Binder edits against a HEAT repeat domain-containing protein, one mutant at a time

The target is a HEAT repeat domain-containing protein from Oscillatoriales.

Target sequence: MCDVQPILKQRAQFDDDKYVRCAAVQELAHGWCKEDSEIFELLCDIAINDPVYRDYDWQISPRQTALADIIELYPDRPQTLELVRDLAQNDRDQNLREFAQKKLAELERK
Starting minibinder: SKFKDLRKKTNRVAKRYGFSKKKAASANNFVVVMLADLVKEKGVSAVSEKMISDYIEMHEKYRQ

Backbone model:
Amino acid sequence: MCDVQPILKQRAQFDDDKYVRCAAVQELAHGWCKEDSEIFELLCDIAINDPVYRDYDWQISPRQTALADIIELYPDRPQTLELVRDLAQNDRDQNLREFAQKKLAELERK
Amino acid sequence: SKFKDLRKKTNRVAKRYGFSKKKAASANNFVVVMLADLVKEKGVSAVSEKMISDYIEMHEKYRQ
């Protein structure tokens, strides 16, 4: 149908500008690929591996953008909880750890 | 930054479409992704309102 999905995936993973990567992540998560089985794994890859580690909470983070989307779209997957727990405990970015800690508390409250 | 300026220009064009806040934000993200290389290479001044409206309309058609 449309070549947009491959472009979004490529930009989310490989664009050199973090603002472009965040924009692509949001479009993949919310508009174009609802039935695409690859999206969960791609978002997890970005949350784990995107190179941006920030010093201050106001700075843009493709990692946090991807994690927020994973939690919103896939809250019931065991892999989501596993990822959130790992980032809340172990991530070197304090702002991402604190975000993940808040989300973990919400997810564990049924 | 140059993508901040693109977003402002896109928002001005997007107002013509009467989108909800969420839909306008999505259209704006799409325009950023699709015009990223042009903006990096030639700047926001190379981006016409016609280009933006064309991508907004593509965005609407693709999502259906």

Structures and binding effects alike are computed: a model generates each interface and the effect is predicted by scoring it, so nothing here is measured.

The first mutant carries the edits S26K and V32K, both on the binder's helix 2, and the template is the starting design. It ranks lower, so the template stays. In the template, S26 hydrogen-bonds to the target's E27 and V32 packs on the target's V20 and A23. K26 has only a marginal contact with E27, and K32 keeps V20 but loses A23. A likely reason is that a charged lysine suits this nonpolar patch less well than valine does.

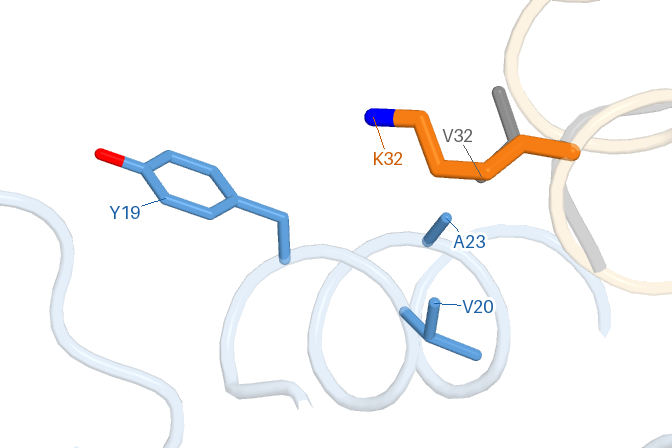
V32K on the binder, with the old side chain in gray, the new one in orange and target residues Y19, V20 and A23 in blue. In every panel, a dashed line is a polar contact in that particular model; only those that persist from model to model count as bonds in the text.

The next mutant combines F30I, M34K and D37N on helix 2 with Y62R on helix 3. It is inferior by the score, and none of the edits is kept. F30 packs on the target's V4, E27 and W32, while I30 only grazes L8 and E27. K34 loses most of M34's packing on I7, and N37 gives up the salt bridge D37 makes with R11. R62 gains a salt bridge with D3 and packs on V4, but Y62's packing on C2 and W32 goes. The new salt bridge probably doesn't repay the lost packing and charge pairing, though the four edits can't be separated.

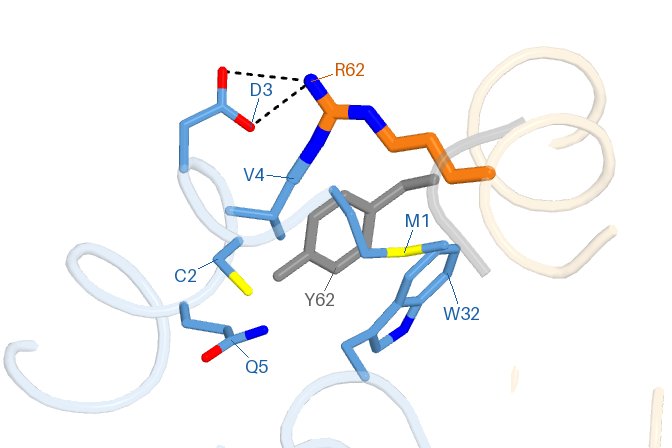
Y62R on the binder, near target residues C2, D3, V4 and W32.

Now K2P, in the N-terminal loop, and V32I, on helix 2. This mutant is predicted to be beneficial, and both edits go into the template. Position 2 has no steady target contact before or after. I32 packs on V20 and A23, just as V32 does, while the unchanged F30 loses its packing on E27. Isoleucine is slightly larger and just as nonpolar, which may help against this patch, but the contacts themselves don't explain the gain.

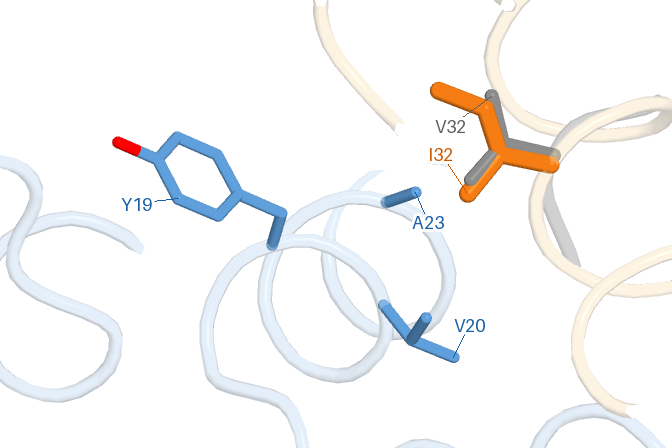
V32I on the binder, facing target residues Y19, V20 and A23.

F3M in the loop comes with N29T and V33F on helix 2. The mutant ranks far worse, and the template is unchanged. There, F3 packs on the target's D17, Y19 and V20, N29 on A23 and E27, and V33 on L8, R11, A23 and A24, with V33's backbone also hydrogen-bonding to R11. The model can't place the mutant reliably, so there are no new contacts to compare. Phenylalanine may simply be too bulky for V33's position, but the other two edits could also be to blame.

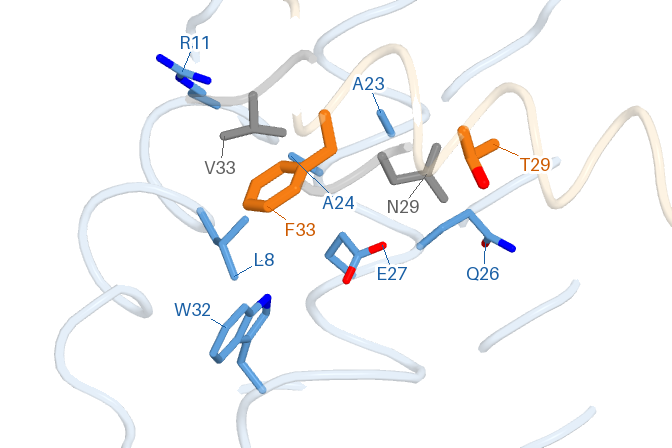
V33F and N29T on the binder, with target residues L8, R11, A23, A24 and E27 among those drawn.

The following mutant has S1H in the loop, I32L and M34K on helix 2, and H59L on helix 3. It is predicted to be deleterious, so the template holds. H1 still packs on Y19, as S1 does. L32 trades V20 for Y19 while keeping A23, and K34 only brushes I7. H59 hydrogen-bonds to E27 and packs on W32; L59 keeps just a slight contact with E27. K40 gains a salt bridge with D17, but F3 and A36 both lose V20. Leucine can't replace histidine's hydrogen bond, which may be part of the cost.

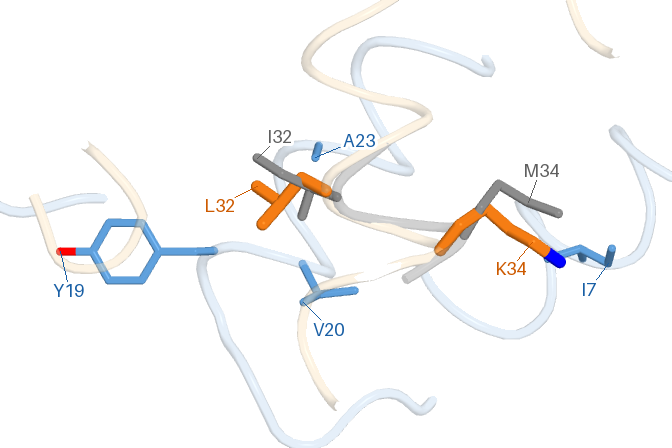
I32L and M34K on the binder, near target residues I7, Y19, V20 and A23.

F30E and D37I, both on helix 2, make up the next mutant. It ranks far lower, and neither edit is carried on. In the template F30 packs on V4 and W32, and D37 pairs with R11 despite sitting close to the like-charged D15. The mutant has no dependable predicted placement. One edit puts a negative charge where an aromatic ring packs and the other removes the partner of R11, so either could plausibly hurt.

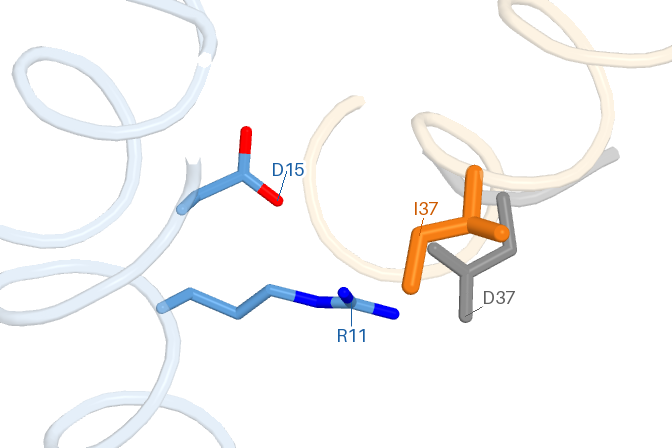
D37I laid onto the earlier design's pose, with target residues R11 and D15.

Here F3E in the loop joins S26L and V33F on helix 2 and R63M on helix 3. The mutant is strongly deleterious by prediction, and the template stays put. F3's packing on D17, Y19 and V20, S26's hydrogen bond to E27 and V33's contacts around L8, R11, A23 and A24 are all at stake; R63 has only a slight contact with W32. Again the model finds no trustworthy placement. E3 would bring a negative charge close to D17, a probable source of repulsion, but the edits aren't isolated.

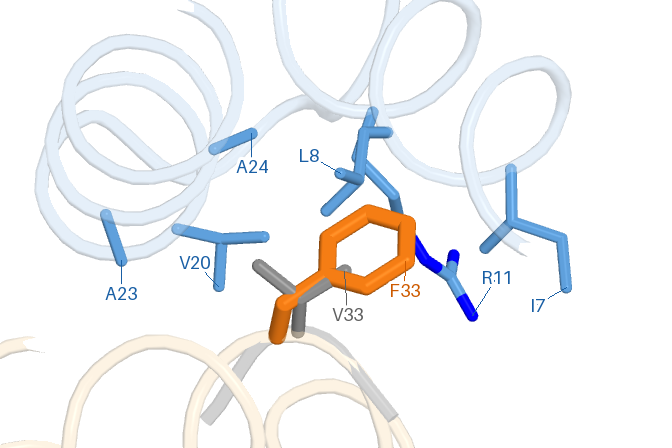
V33F laid onto the earlier design's pose, with target residues L8, R11, A23 and A24 among those drawn.

The next pair is V33I and M34F, neighbors on helix 2. The mutant is predicted to be neutral, and the template isn't replaced. I33 keeps L8, A23 and A24, adds E27 and loses its packing on R11, though its backbone still hydrogen-bonds to R11. F34 keeps I7 and adds V4. N29 gains hydrogen bonds to Q26 and E27, while H59 loses its own to E27. Both new side chains are larger and nonpolar, so they seem to suit this surface, with gains and losses roughly balancing.

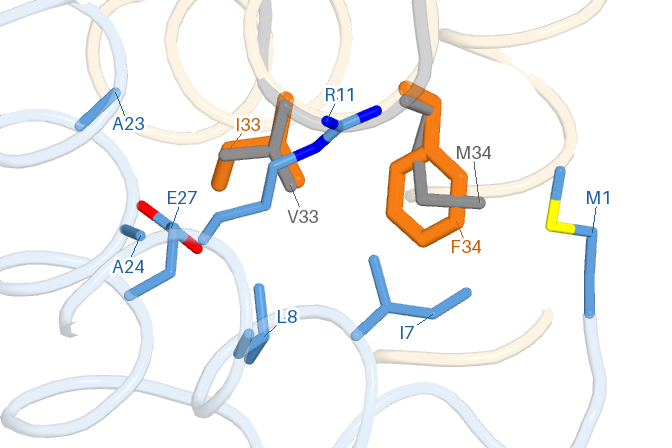
V33I and M34F on the binder, near target residues I7, L8, R11, A23, A24 and E27.

F3N in the loop is tried with S26V and A36Y on helix 2. This one ranks much worse, and the template remains. F3 packs on D17, Y19 and V20, S26 hydrogen-bonds to E27, and the small A36 packs on V20. No believable placement comes out for the mutant. Asparagine is too small and polar to replace F3's packing, and tyrosine may crowd the space alanine fills, but which edit matters most is unknown.

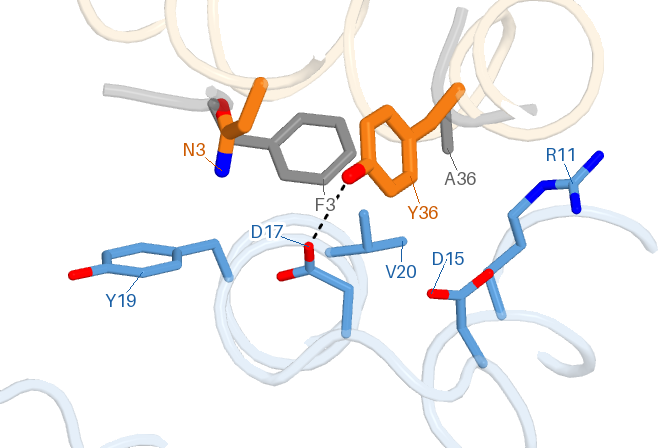
A36Y and F3N on the binder, near target residues D15, D17, Y19 and V20.

Another mutant brings together S26L, D37V and K40Q on helix 2 and Y62W on helix 3. It is far inferior by the score, leaving the template as it was. L26 has only faint contact with E27 and H30. V37 loses the salt bridge with R11, and Q40 replaces K40's salt bridges with D15 and D16 by one hydrogen bond to D15. W62 packs on V4 and L8 instead of W32. The likeliest common thread is lost charge pairing, as V37 and Q40 are both uncharged.

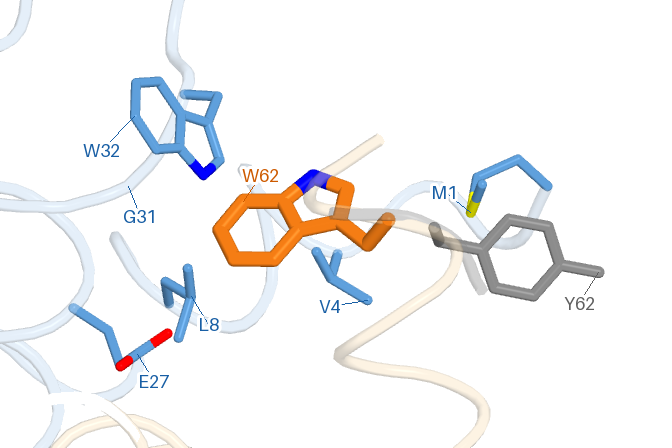
Y62W on the binder, near target residues V4, L8 and W32.

F3L in the loop, A36H on helix 2 and R63P on helix 3 come next. The mutant ranks worse, and its edits are dropped. L3 packs on V20 alone, without D17 and Y19. H36 keeps V20 and gains a hydrogen bond to D15, but K40 loses its salt bridge there. P63 barely reaches G31, S1 loses Y19 and I32 loses V20. The smaller, non-aromatic L3 probably covers less of the target than F3 does.

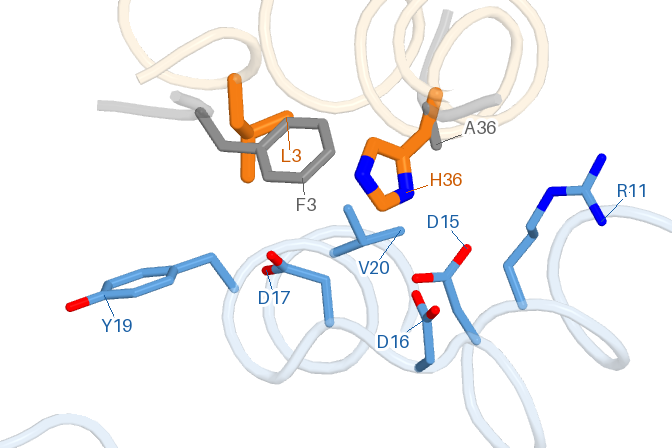
A36H and F3L on the binder, near target residues D15, D17, Y19 and V20.

Then S1I in the loop and N29R on helix 2. The prediction is deleterious, and the template stands. R29 looks good on its own contacts: it packs on A23, Q26 and E27 and forms a salt bridge with E27. Yet I1 swaps packing on Y19 for a weak touch on D17, and I32 loses A23. The added salt bridge may not offset those losses; the contacts don't settle it.

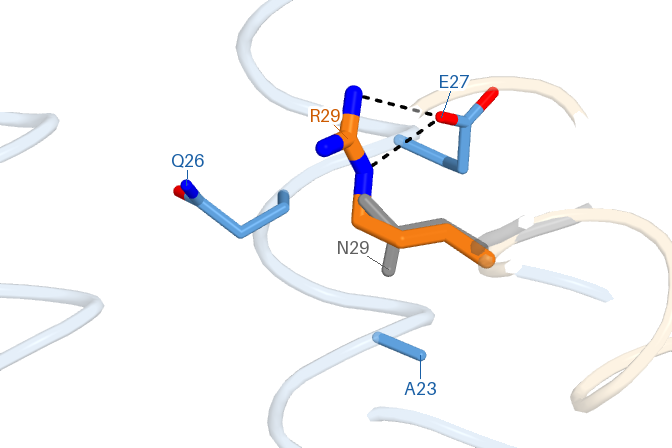
N29R on the binder, facing target residues A23, Q26 and E27.

I32L, V33I and M34F on helix 2 are now combined with E60K on helix 3. The mutant is superior by the score, and all four edits enter the template. L32 packs on Y19 and V20 rather than V20 and A23. I33 keeps all of V33's contacts, including the backbone hydrogen bond to R11, and adds E27. F34 packs on V4 and I7. Position 60 has no steady contact either way. N29 gains a hydrogen bond to E27 and K40 a salt bridge with D17. V33I and M34F alone are neutral on this same template, so the gain seems to need I32L, E60K or both.

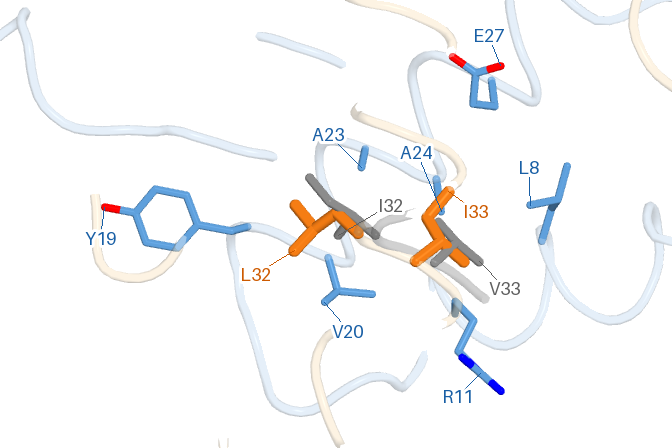
V33I and I32L on the binder, near target residues L8, R11, Y19, V20, A23, A24 and E27.

With that template, F3R in the loop is paired with S26Y and N29F on helix 2 and Q64I in the C-terminal loop. The mutant ranks lower, so nothing carries over. The binder shifts on the target. R3 forms a salt bridge with D15 but sits near the like-charged R11. Y26 keeps the hydrogen bond to E27, packs on A23 and bonds to its backbone. F29 leaves A23 and E27 for Y19 and V20. F30 loses V4 and L32 loses Y19. The bulk of the new aromatics may help drive the shift, at the cost of established packing.

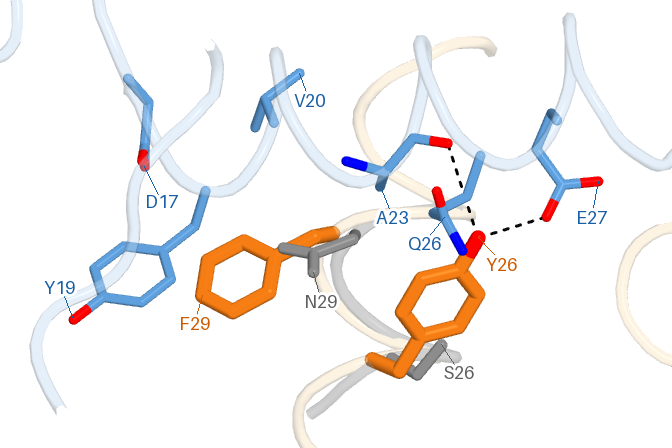
N29F and S26Y, with the old binder laid onto the new pose, near target residues Y19, V20, A23 and E27.

S26P and N28F on helix 2 are joined by H59W on helix 3. This mutant ranks better and becomes the template. P26 loses S26's hydrogen bond to E27, leaving a slight contact, while W59 gains one to the same residue where H59 only skims it. F28 has no steady target contact. F30 adds L8, K40 packs on D17 and Y62 packs on E27, while R63 loses its hydrogen bond to the backbone of H30. W59 may make up for the bond lost at position 26, though the edits aren't tested apart.

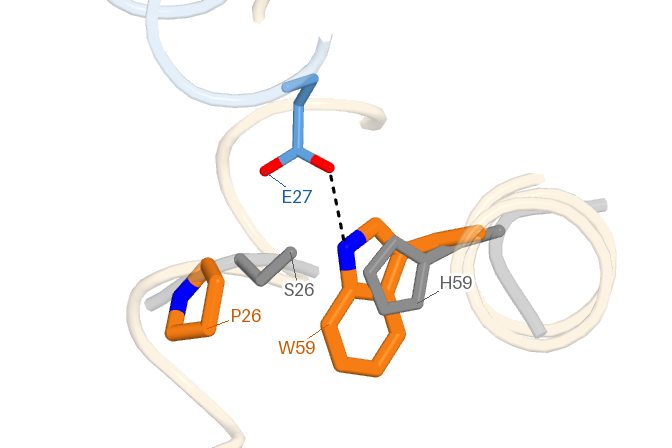
H59W and S26P on the binder, both near target residue E27.

The next mutant has L32Y and I33V on helix 2 and R63K on helix 3. It is predicted to be highly deleterious, and the template is kept. Y32 still packs on Y19 and V20 and adds a hydrogen bond to D17. V33 keeps its packing, but its backbone hydrogen bond to R11 is gone. K63 loses R63's salt bridge with E27 and packing on H30, gaining a hydrogen bond to the backbone of H30. P2 and F3 lose packing too. The lost polar contacts may contribute, but they don't clearly explain so large a drop.

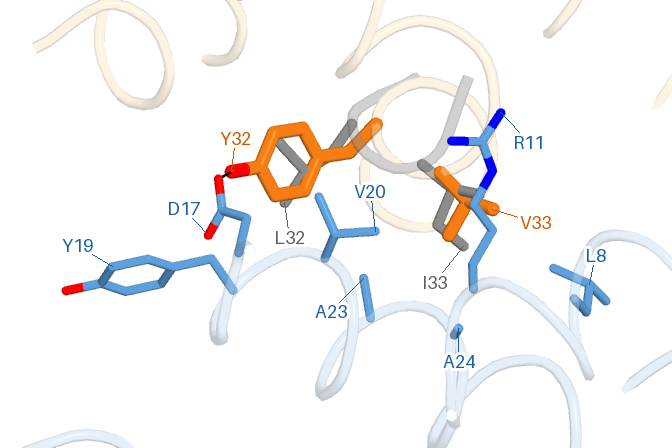
I33V and L32Y on the binder, near target residues L8, R11, D17, Y19, V20, A23 and A24.

F3I in the loop is tested with K61I on helix 3. The mutant is inferior by the score, and the template is retained. F3 packs on D17 and Y19; I3 has no steady contact. I61 gains packing on M1, and F34 gains L8, but P2 loses Y19, F30 loses V4 and K40 loses its packing on D17. Isoleucine lacks F3's aromatic ring, which probably matters beside Y19.

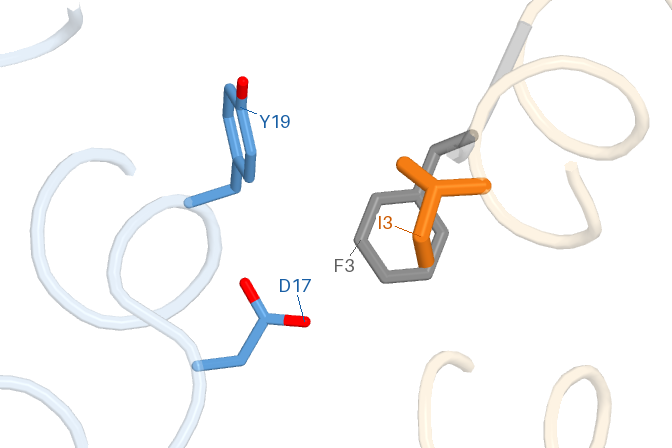
F3I on the binder, near target residues D17 and Y19.

The best design is therefore the mutant with S26P, N28F and H59W, built on the earlier gains. It ranks far higher than the start.

Best design: SPFKDLRKKTNRVAKRYGFSKKKAAPAFNFVLIFLADLVKEKGVSAVSEKMISDYIEMWKKYRQ

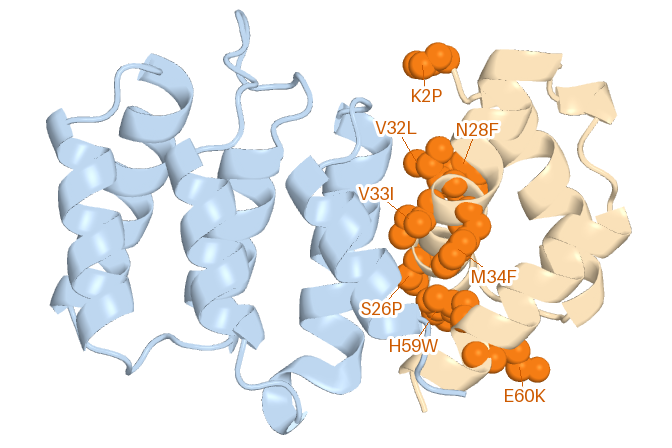
The whole complex, target pale blue and binder pale orange, with side chains that differ from the start as orange spheres.

What does this target want from a binder? The predictions favor a nonpolar strip on helix 2. Position 30 does best as F, against V4 and L8; I and E both sit in losing mutants. Position 32 wants I or L against Y19 and V20, not K, and Y appears only in a losing mutant. Position 33 takes V or I, while F appears only in mutants that fail badly. Position 34 accepts M or F near I7, and K is best avoided.

In the loop, keep F3 against D17 and Y19: M, E, N, L, R and I all lose, though always with company. Keep A36 small, and keep N29, which reaches A23 and E27.

For charge, K40 suits the acidic D15, D16 and D17. D37 is worth keeping, since N, I and V all lose, but its salt bridge with R11 isn't among the best design's steady contacts, so the reason is less certain. On helix 3, the predictions favor W59 near E27, Y62 over R or W, and R63 over M, P or K. Position 26 is harder to read: K, L, V and Y lose, yet P sits in the best design, so the hydrogen bond from S26 isn't essential. Most of these edits were tested in groups, so treat single-residue lessons as leads rather than proof.